Side-chain changes in an antibody Fv modelled against the 10 kDa chaperonin

An aspartate in a loop of the 10 kDa chaperonin stood out in a largely acidic site, contacted by both CDR-H1 and CDR-H3 of the starting antibody Fv. All structures and binding effects described here were computed and would need experiments to confirm them.

Target sequence: MKAIGNYIIVKELHETLTKTKGGLELTEKLKEDIRYRKGKIISSGPDILNKDQKILFDRVAGFPVEFDDNLYKVINIRDVIAVI

Starting Fv: VH: QVQLTESGPGLVAPSQSLSITCTVSGFSLRKYRLHWVRQPPGKGLEWLVVIDSDGEADYNSALKSRLSISKDNSKSQVFLKMNSLQTDDTAMYYCARGLSIDYWGQGTTLTVSS VL: DIELTQSPATLSVTPGDSVSLSCRASQSVEYPLHWYQQKSHESPRLLIKYITQLISGIPSRFSGSGSGTDFTLSINSVETEDFGMYFCQQEYSSQRTFGGGTKLEIK

Numbering is sequential along each chain. Antibody residues are marked VH or VL, and unmarked residues belong to the target.

The loop aspartate, Asp69, formed a salt bridge with VH Arg33, while VH Lys31 paired with Asp68. On the adjoining strand, Glu66 met VH Ser100, VL Lys49 and VL Tyr50. Each design was built on and compared with the best so far, called the reference, which was initially the starting Fv.

VH Gly98Asp/VL Tyr92Arg appeared strongly detrimental to predicted binding and gave no reliable pose. VH Gly98 in CDR-H3 had grazed Asp69, and VL Tyr92 in CDR-L3 had grazed Glu28 and Glu32. A carboxylate beside Asp69 may have been repelled, although the two changes were not separated.

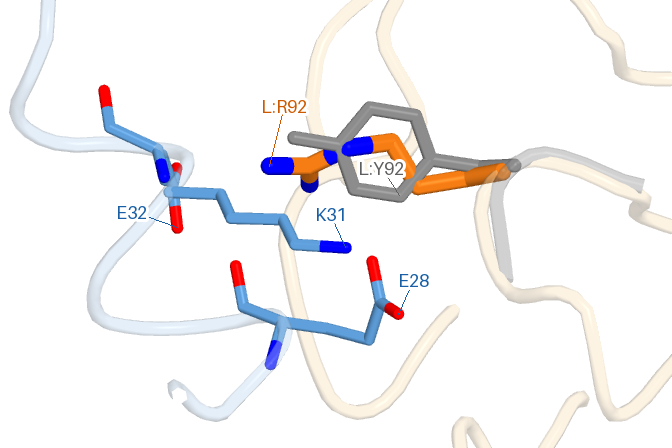
VL Tyr92Arg is overlaid on the earlier pose near Glu28, Lys31 and Glu32, with the old side chain gray, the new one orange and target residues blue. Each close-up shows one of several predicted models, with close polar atoms joined by dashes; the text goes by what most predictions agree on, which may be fewer bonds.

With VL Tyr50His/Tyr92His, predicted affinity fell. VL Tyr50 in CDR-L2 had lain against Pro64, Glu66 and Leu71 and hydrogen-bonded to Glu66, whereas the shorter histidine reached only Leu71. VL His92 made no lasting contact, and VL Glu30 lost its salt bridge to Arg59 and approached the like-charged Glu12.

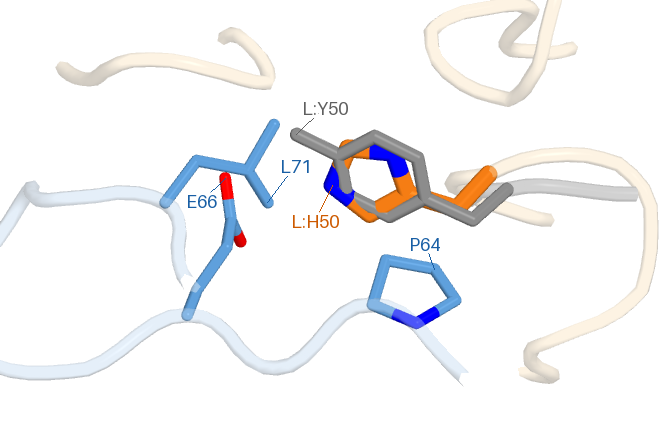
VL Tyr50His is shown with Pro64, Glu66 and Leu71.

The VH Lys31Tyr/VL Tyr31Ile variant was also predicted to bind worse. Tyrosine at VH 31 in CDR-H1 gave up the Asp68 salt bridge and only brushed the loop. Isoleucine at VL 31 in CDR-L1 kept Pro64 but lost the packing on Leu71 and Lys73 and, lacking a hydroxyl, the hydrogen bond to Glu12.

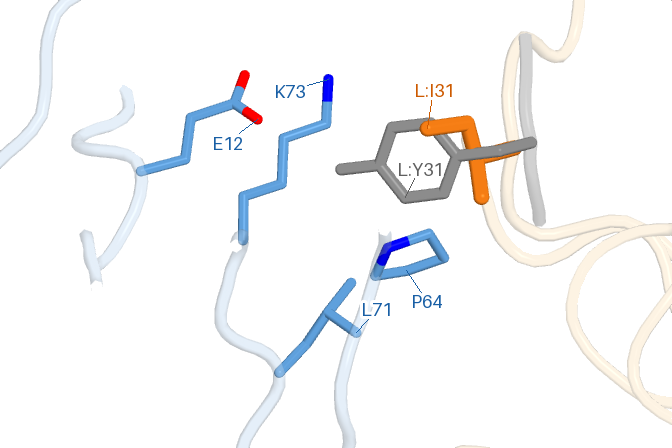
VL Tyr31Ile is shown with Glu12, Pro64, Leu71 and Lys73.

Following VH Leu99Thr/VL Tyr50Phe, the modelled complex was far less stable, and the Fv could not be placed with confidence. VH Leu99 in CDR-H3 had rested on Glu66, Asp69, Asn70 and Leu71, with a backbone hydrogen bond to Asp69. Threonine offered less nonpolar surface, and phenylalanine could not donate a bond to Glu66, so either may have contributed.

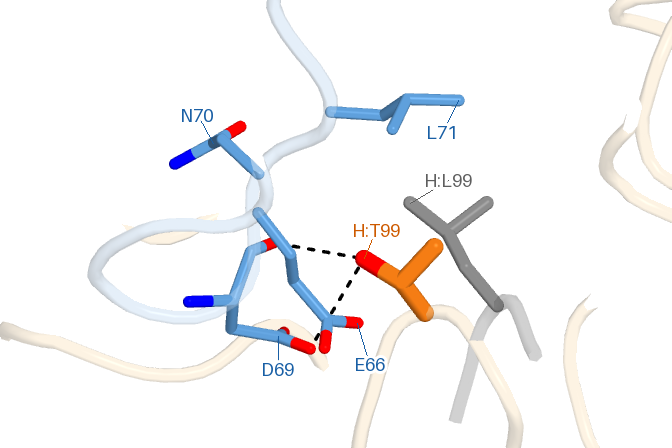
VH Leu99Thr is shown with Glu66, Asp69, Asn70 and Leu71.

For VH Tyr32His/VL Tyr50Phe, the predicted interaction suffered. VH His32 gained a hydrogen bond to Asp69 but left Asp68, and VL Phe50 retained only packing on Glu66. The pose shifted, breaking the VH Lys31 and VH Arg33 salt bridges and the VH Leu99 backbone bond, and bringing VH Arg33 near the like-charged Lys11. New hydrogen bonds to Asn70 and His14 apparently did not compensate.

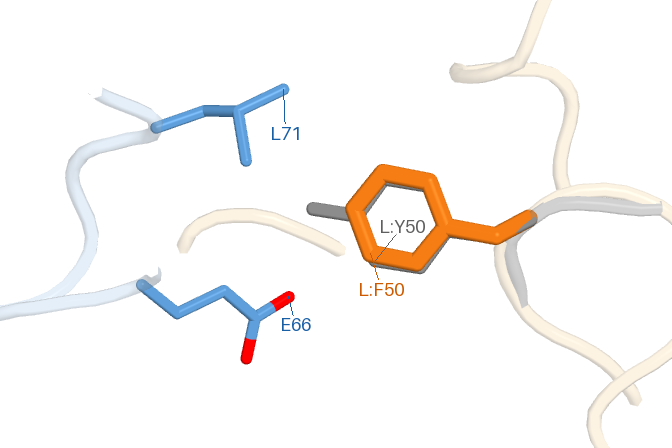
VL Tyr50Phe is shown with Glu66 and Leu71, the old binder overlaid on the new pose.

According to the prediction, VH Arg33Asn/Gly98Lys bound far worse than the reference, with no dependable pose. VH Arg33 in CDR-H1 had held Asp69 through charge, packing and hydrogen bonds. The short, neutral asparagine could not form that salt bridge, and a lysine nearby evidently did not make up for it.

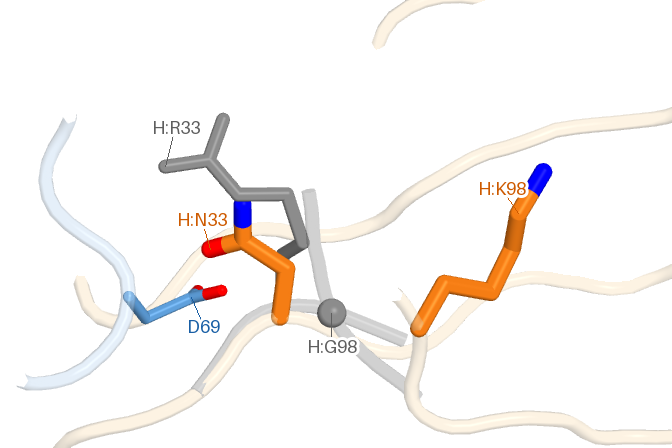
VH Arg33Asn/Gly98Lys is overlaid on the earlier pose beside Asp69.

VH Gly98Ala/VL Gln27Pro appeared highly unfavorable to computed binding, and its pose was uncertain. The original residues had only skimmed Asp69 and Lys29, respectively, so lost contacts explained little. Replacing glycine and introducing proline both restrict the backbone, which may have distorted CDR-H3 or CDR-L1.

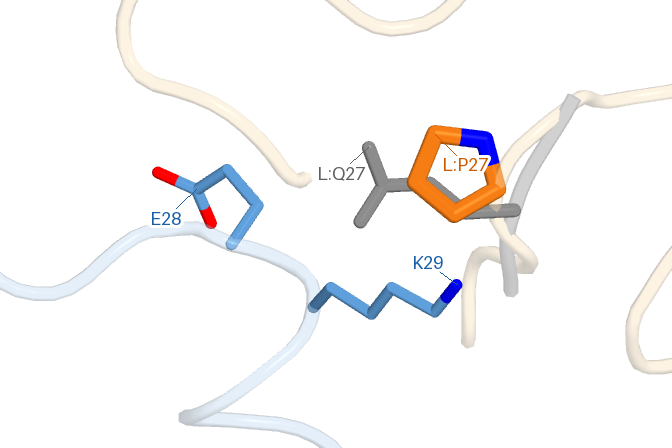
VL Gln27Pro is overlaid on the earlier pose near Glu28 and Lys29.

Through VH Leu99Ile/VL Glu91Asn, predicted affinity rose, and this design became the reference. In a shifted pose, VH Ile99 kept the packing on Glu66 and Asp69 and the backbone bond, but left Asn70 and Leu71, while VL Glu30 lost Arg59. Neither residue at VL 91 in CDR-L3 made steady contact. The contacts did not explain the gain, though shedding a negative charge may have suited the acidic site.

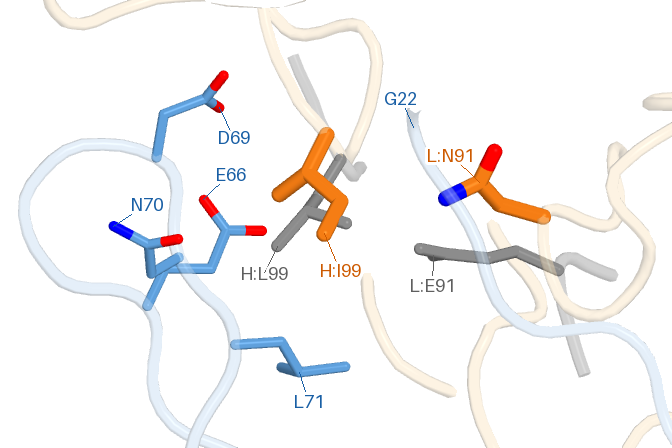
VH Leu99Ile/VL Glu91Asn is shown with Gly22, Glu66, Asp69, Asn70 and Leu71.

The VH Arg33Glu/Ile99Phe variant was expected to bind much worse and yielded no trustworthy pose. Glutamate put a like charge where arginine had paired with Asp69. The bulky phenylalanine may also have fitted poorly where isoleucine had lain against Glu66 and Asp69.

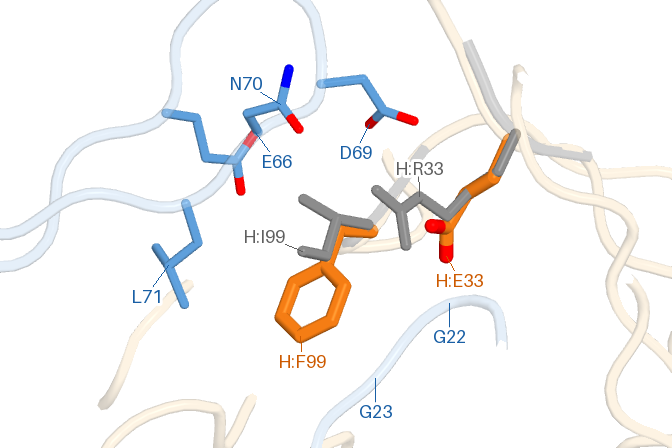
VH Arg33Glu/Ile99Phe is overlaid on the earlier pose among Glu66, Asp69, Asn70 and Leu71.

After VH Arg33Ser/VL Tyr92Glu, the computed complex was much less stable. VH Ser33 still hydrogen-bonded to Asp69, but the salt bridge was gone and the pose moved. VL Glu92 paired with the target's Lys31, where tyrosine had made no steady contact, and VH Ile99 reached Asn70. As with asparagine and glutamate at VH 33, the result suggested that Asp69 favored a positive partner.

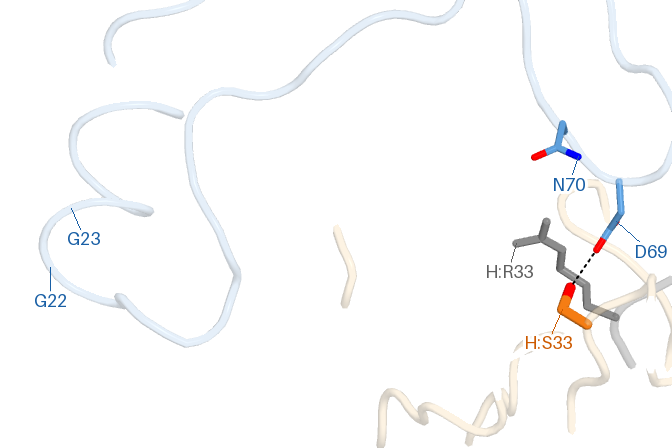
VH Arg33Ser is shown with Gly22, Gly23, Asp69 and Asn70.

With VH Ser100Gln/VL Asn91Ile, the modelled interaction suffered badly, and no convincing pose emerged. VH Ser100 in CDR-H3 had hydrogen-bonded to Glu66, and the longer glutamine may not have fitted that space. VL Asn91 had no steady target contact, so isoleucine there could have acted indirectly.

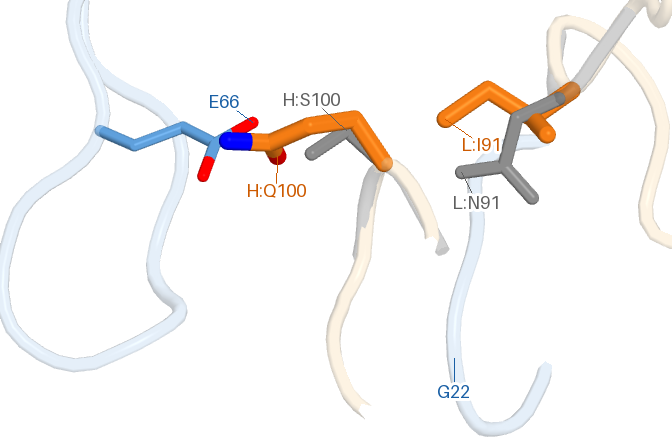
VH Ser100Gln/VL Asn91Ile is overlaid on the earlier pose with Gly22 and Glu66.

VH Asp52Trp/Gly98Arg was predicted to bind far worse than the reference. VH 52 in CDR-H2 made no steady contact before or after. VH Arg98 formed a salt bridge with Glu66, but the pose shifted and VH Ile99 traded its packing on Asp69 for Asn70. Acidic, basic and small replacements of VH Gly98 had all accompanied large losses, suggesting little room for a side chain, though none was tested alone.

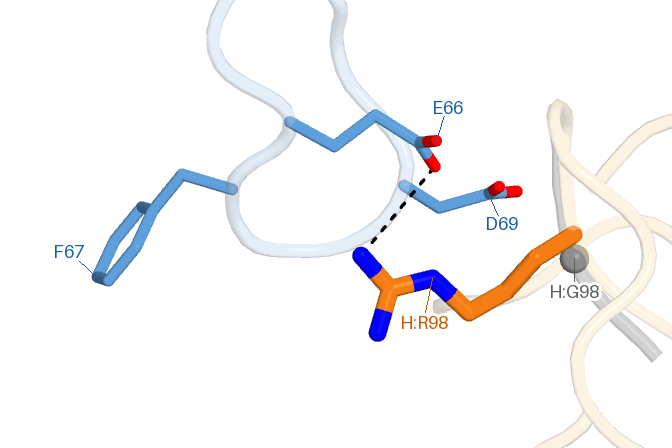
VH Gly98Arg is shown with Glu66, Phe67 and Asp69.

VH Ile99Val/VL Glu30Lys appeared very damaging to predicted binding and left the pose unresolved. Valine shortened the side chain that had covered Glu66 and Asp69. Lysine at VL 30 in CDR-L1 reversed the charge that had paired with Arg37, plausibly turning attraction into repulsion.

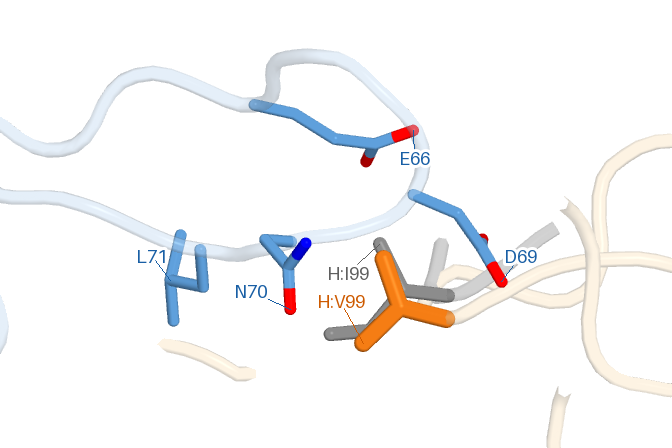
VH Ile99Val is shown with Glu66, Asp69, Asn70 and Leu71.

With VH Asp52Thr/VL Pro32His, computed affinity rose, and both changes were carried into the new reference. VH Thr52, like the aspartate, had no stable contact, while VL His32 in CDR-L1 lightly touched Leu71, which proline had not. VL Ser28 gained packing on Glu32, and VL Tyr31 lost Leu71. A readjusted CDR-L1 or the removal of another negative charge may have been responsible.

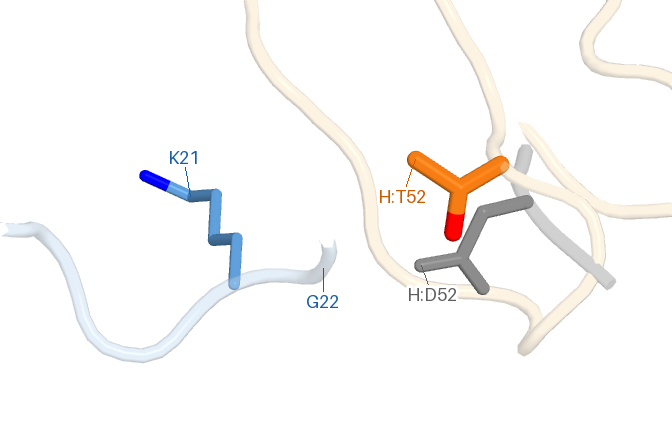
VH Asp52Thr is shown with Lys21 and Gly22.

The VH Ala57Leu/Asp58Ser variant was predicted to bind about as well as the reference, which was retained. Neither CDR-H2 position engaged the target before or after. VL Ser28 lost its hydrogen bond and packing with Glu32 at no evident cost. Removing an acidic residue was therefore not always enough to help.

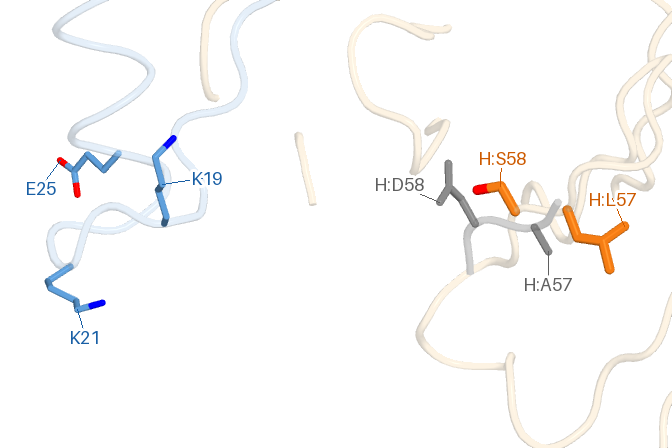
VH Ala57Leu/Asp58Ser is shown with Lys19, Lys21 and Glu25.

Following VH Ile99Leu/VL Glu30Tyr, the modelled complex was less stable. The restored leucine kept the backbone bond and Glu66 but packed on Leu71 in place of Asp69. VL Tyr30 hydrogen-bonded to Glu28 and removed the like charge near Glu12, but gave up the Arg37 salt bridge. Either exchange could have outweighed those gains.

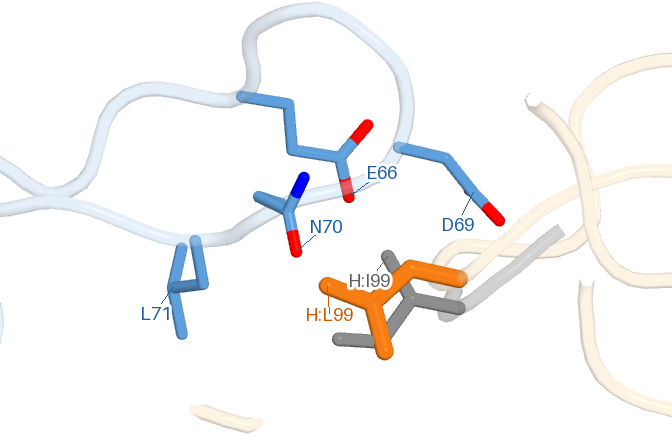
VH Ile99Leu is shown with Glu66, Asp69, Asn70 and Leu71.

For VH Asp58Lys/Ser100His, the predicted interaction suffered greatly. VH Lys58 stayed out of contact, while VH His100 kept the hydrogen bond to Glu66 and added packing there. However, VH Ile99 moved its packing from Glu66 to Leu71, VL Tyr31 left Lys73, and VL Gln53 lost its bond to the Pro64 backbone. As with glutamine, a larger residue at VH 100 may have crowded the interface.

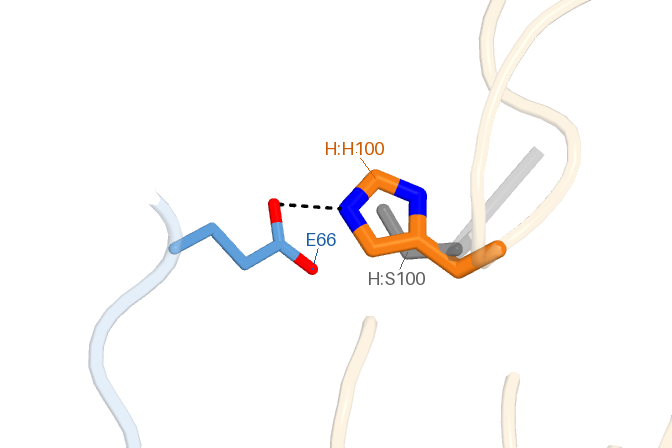
VH Ser100His is shown with Glu66.

The best design overall combined VH Asp52Thr/Leu99Ile with VL Pro32His/Glu91Asn. It had a confidently modelled interface and was predicted to bind far better than the starting Fv.

Final Fv: VH: QVQLTESGPGLVAPSQSLSITCTVSGFSLRKYRLHWVRQPPGKGLEWLVVITSDGEADYNSALKSRLSISKDNSKSQVFLKMNSLQTDDTAMYYCARGISIDYWGQGTTLTVSS VL: DIELTQSPATLSVTPGDSVSLSCRASQSVEYHLHWYQQKSHESPRLLIKYITQLISGIPSRFSGSGSGTDFTLSINSVETEDFGMYFCQQNYSSQRTFGGGTKLEIK

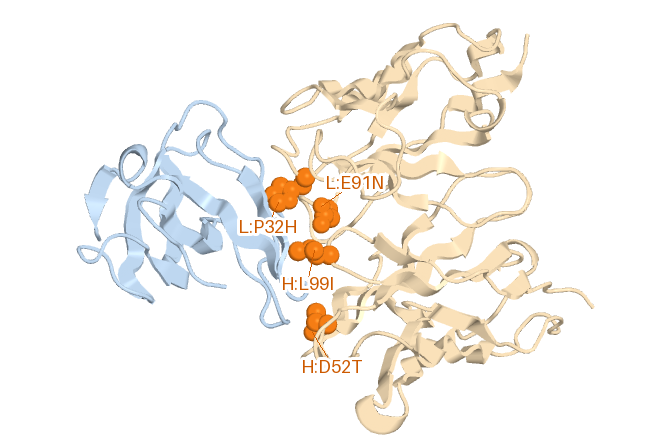
The whole final complex is shown with the target pale blue, the binder pale orange and side chains that differ from the start as orange spheres.

Because changes came in pairs, the preferences at single positions remained inferences. The predictions favored positive partners for the acidic loop, with VH Arg33 on Asp69 and VH Lys31 on Asp68, flanking VH Tyr32. In CDR-H3 they favored glycine at VH 98, a medium-sized aliphatic residue at VH 99 (isoleucine in the best design) and a small hydrogen-bond donor at VH 100 facing Glu66, which also paired with VL Lys49. Tyrosines at VL 31 and VL 50 suited the strand surface around Pro64, packing with their rings while their hydroxyls bonded to Glu12 and Glu66. Arg37 favored an acidic partner at VL 30.

The predictions argued against removing or reversing these charges, replacing the two VL tyrosines, or enlarging VH 98 or VH 100, even when a new contact resulted. Both predicted gains came from designs that preserved these features and included changes at the margins of the interface.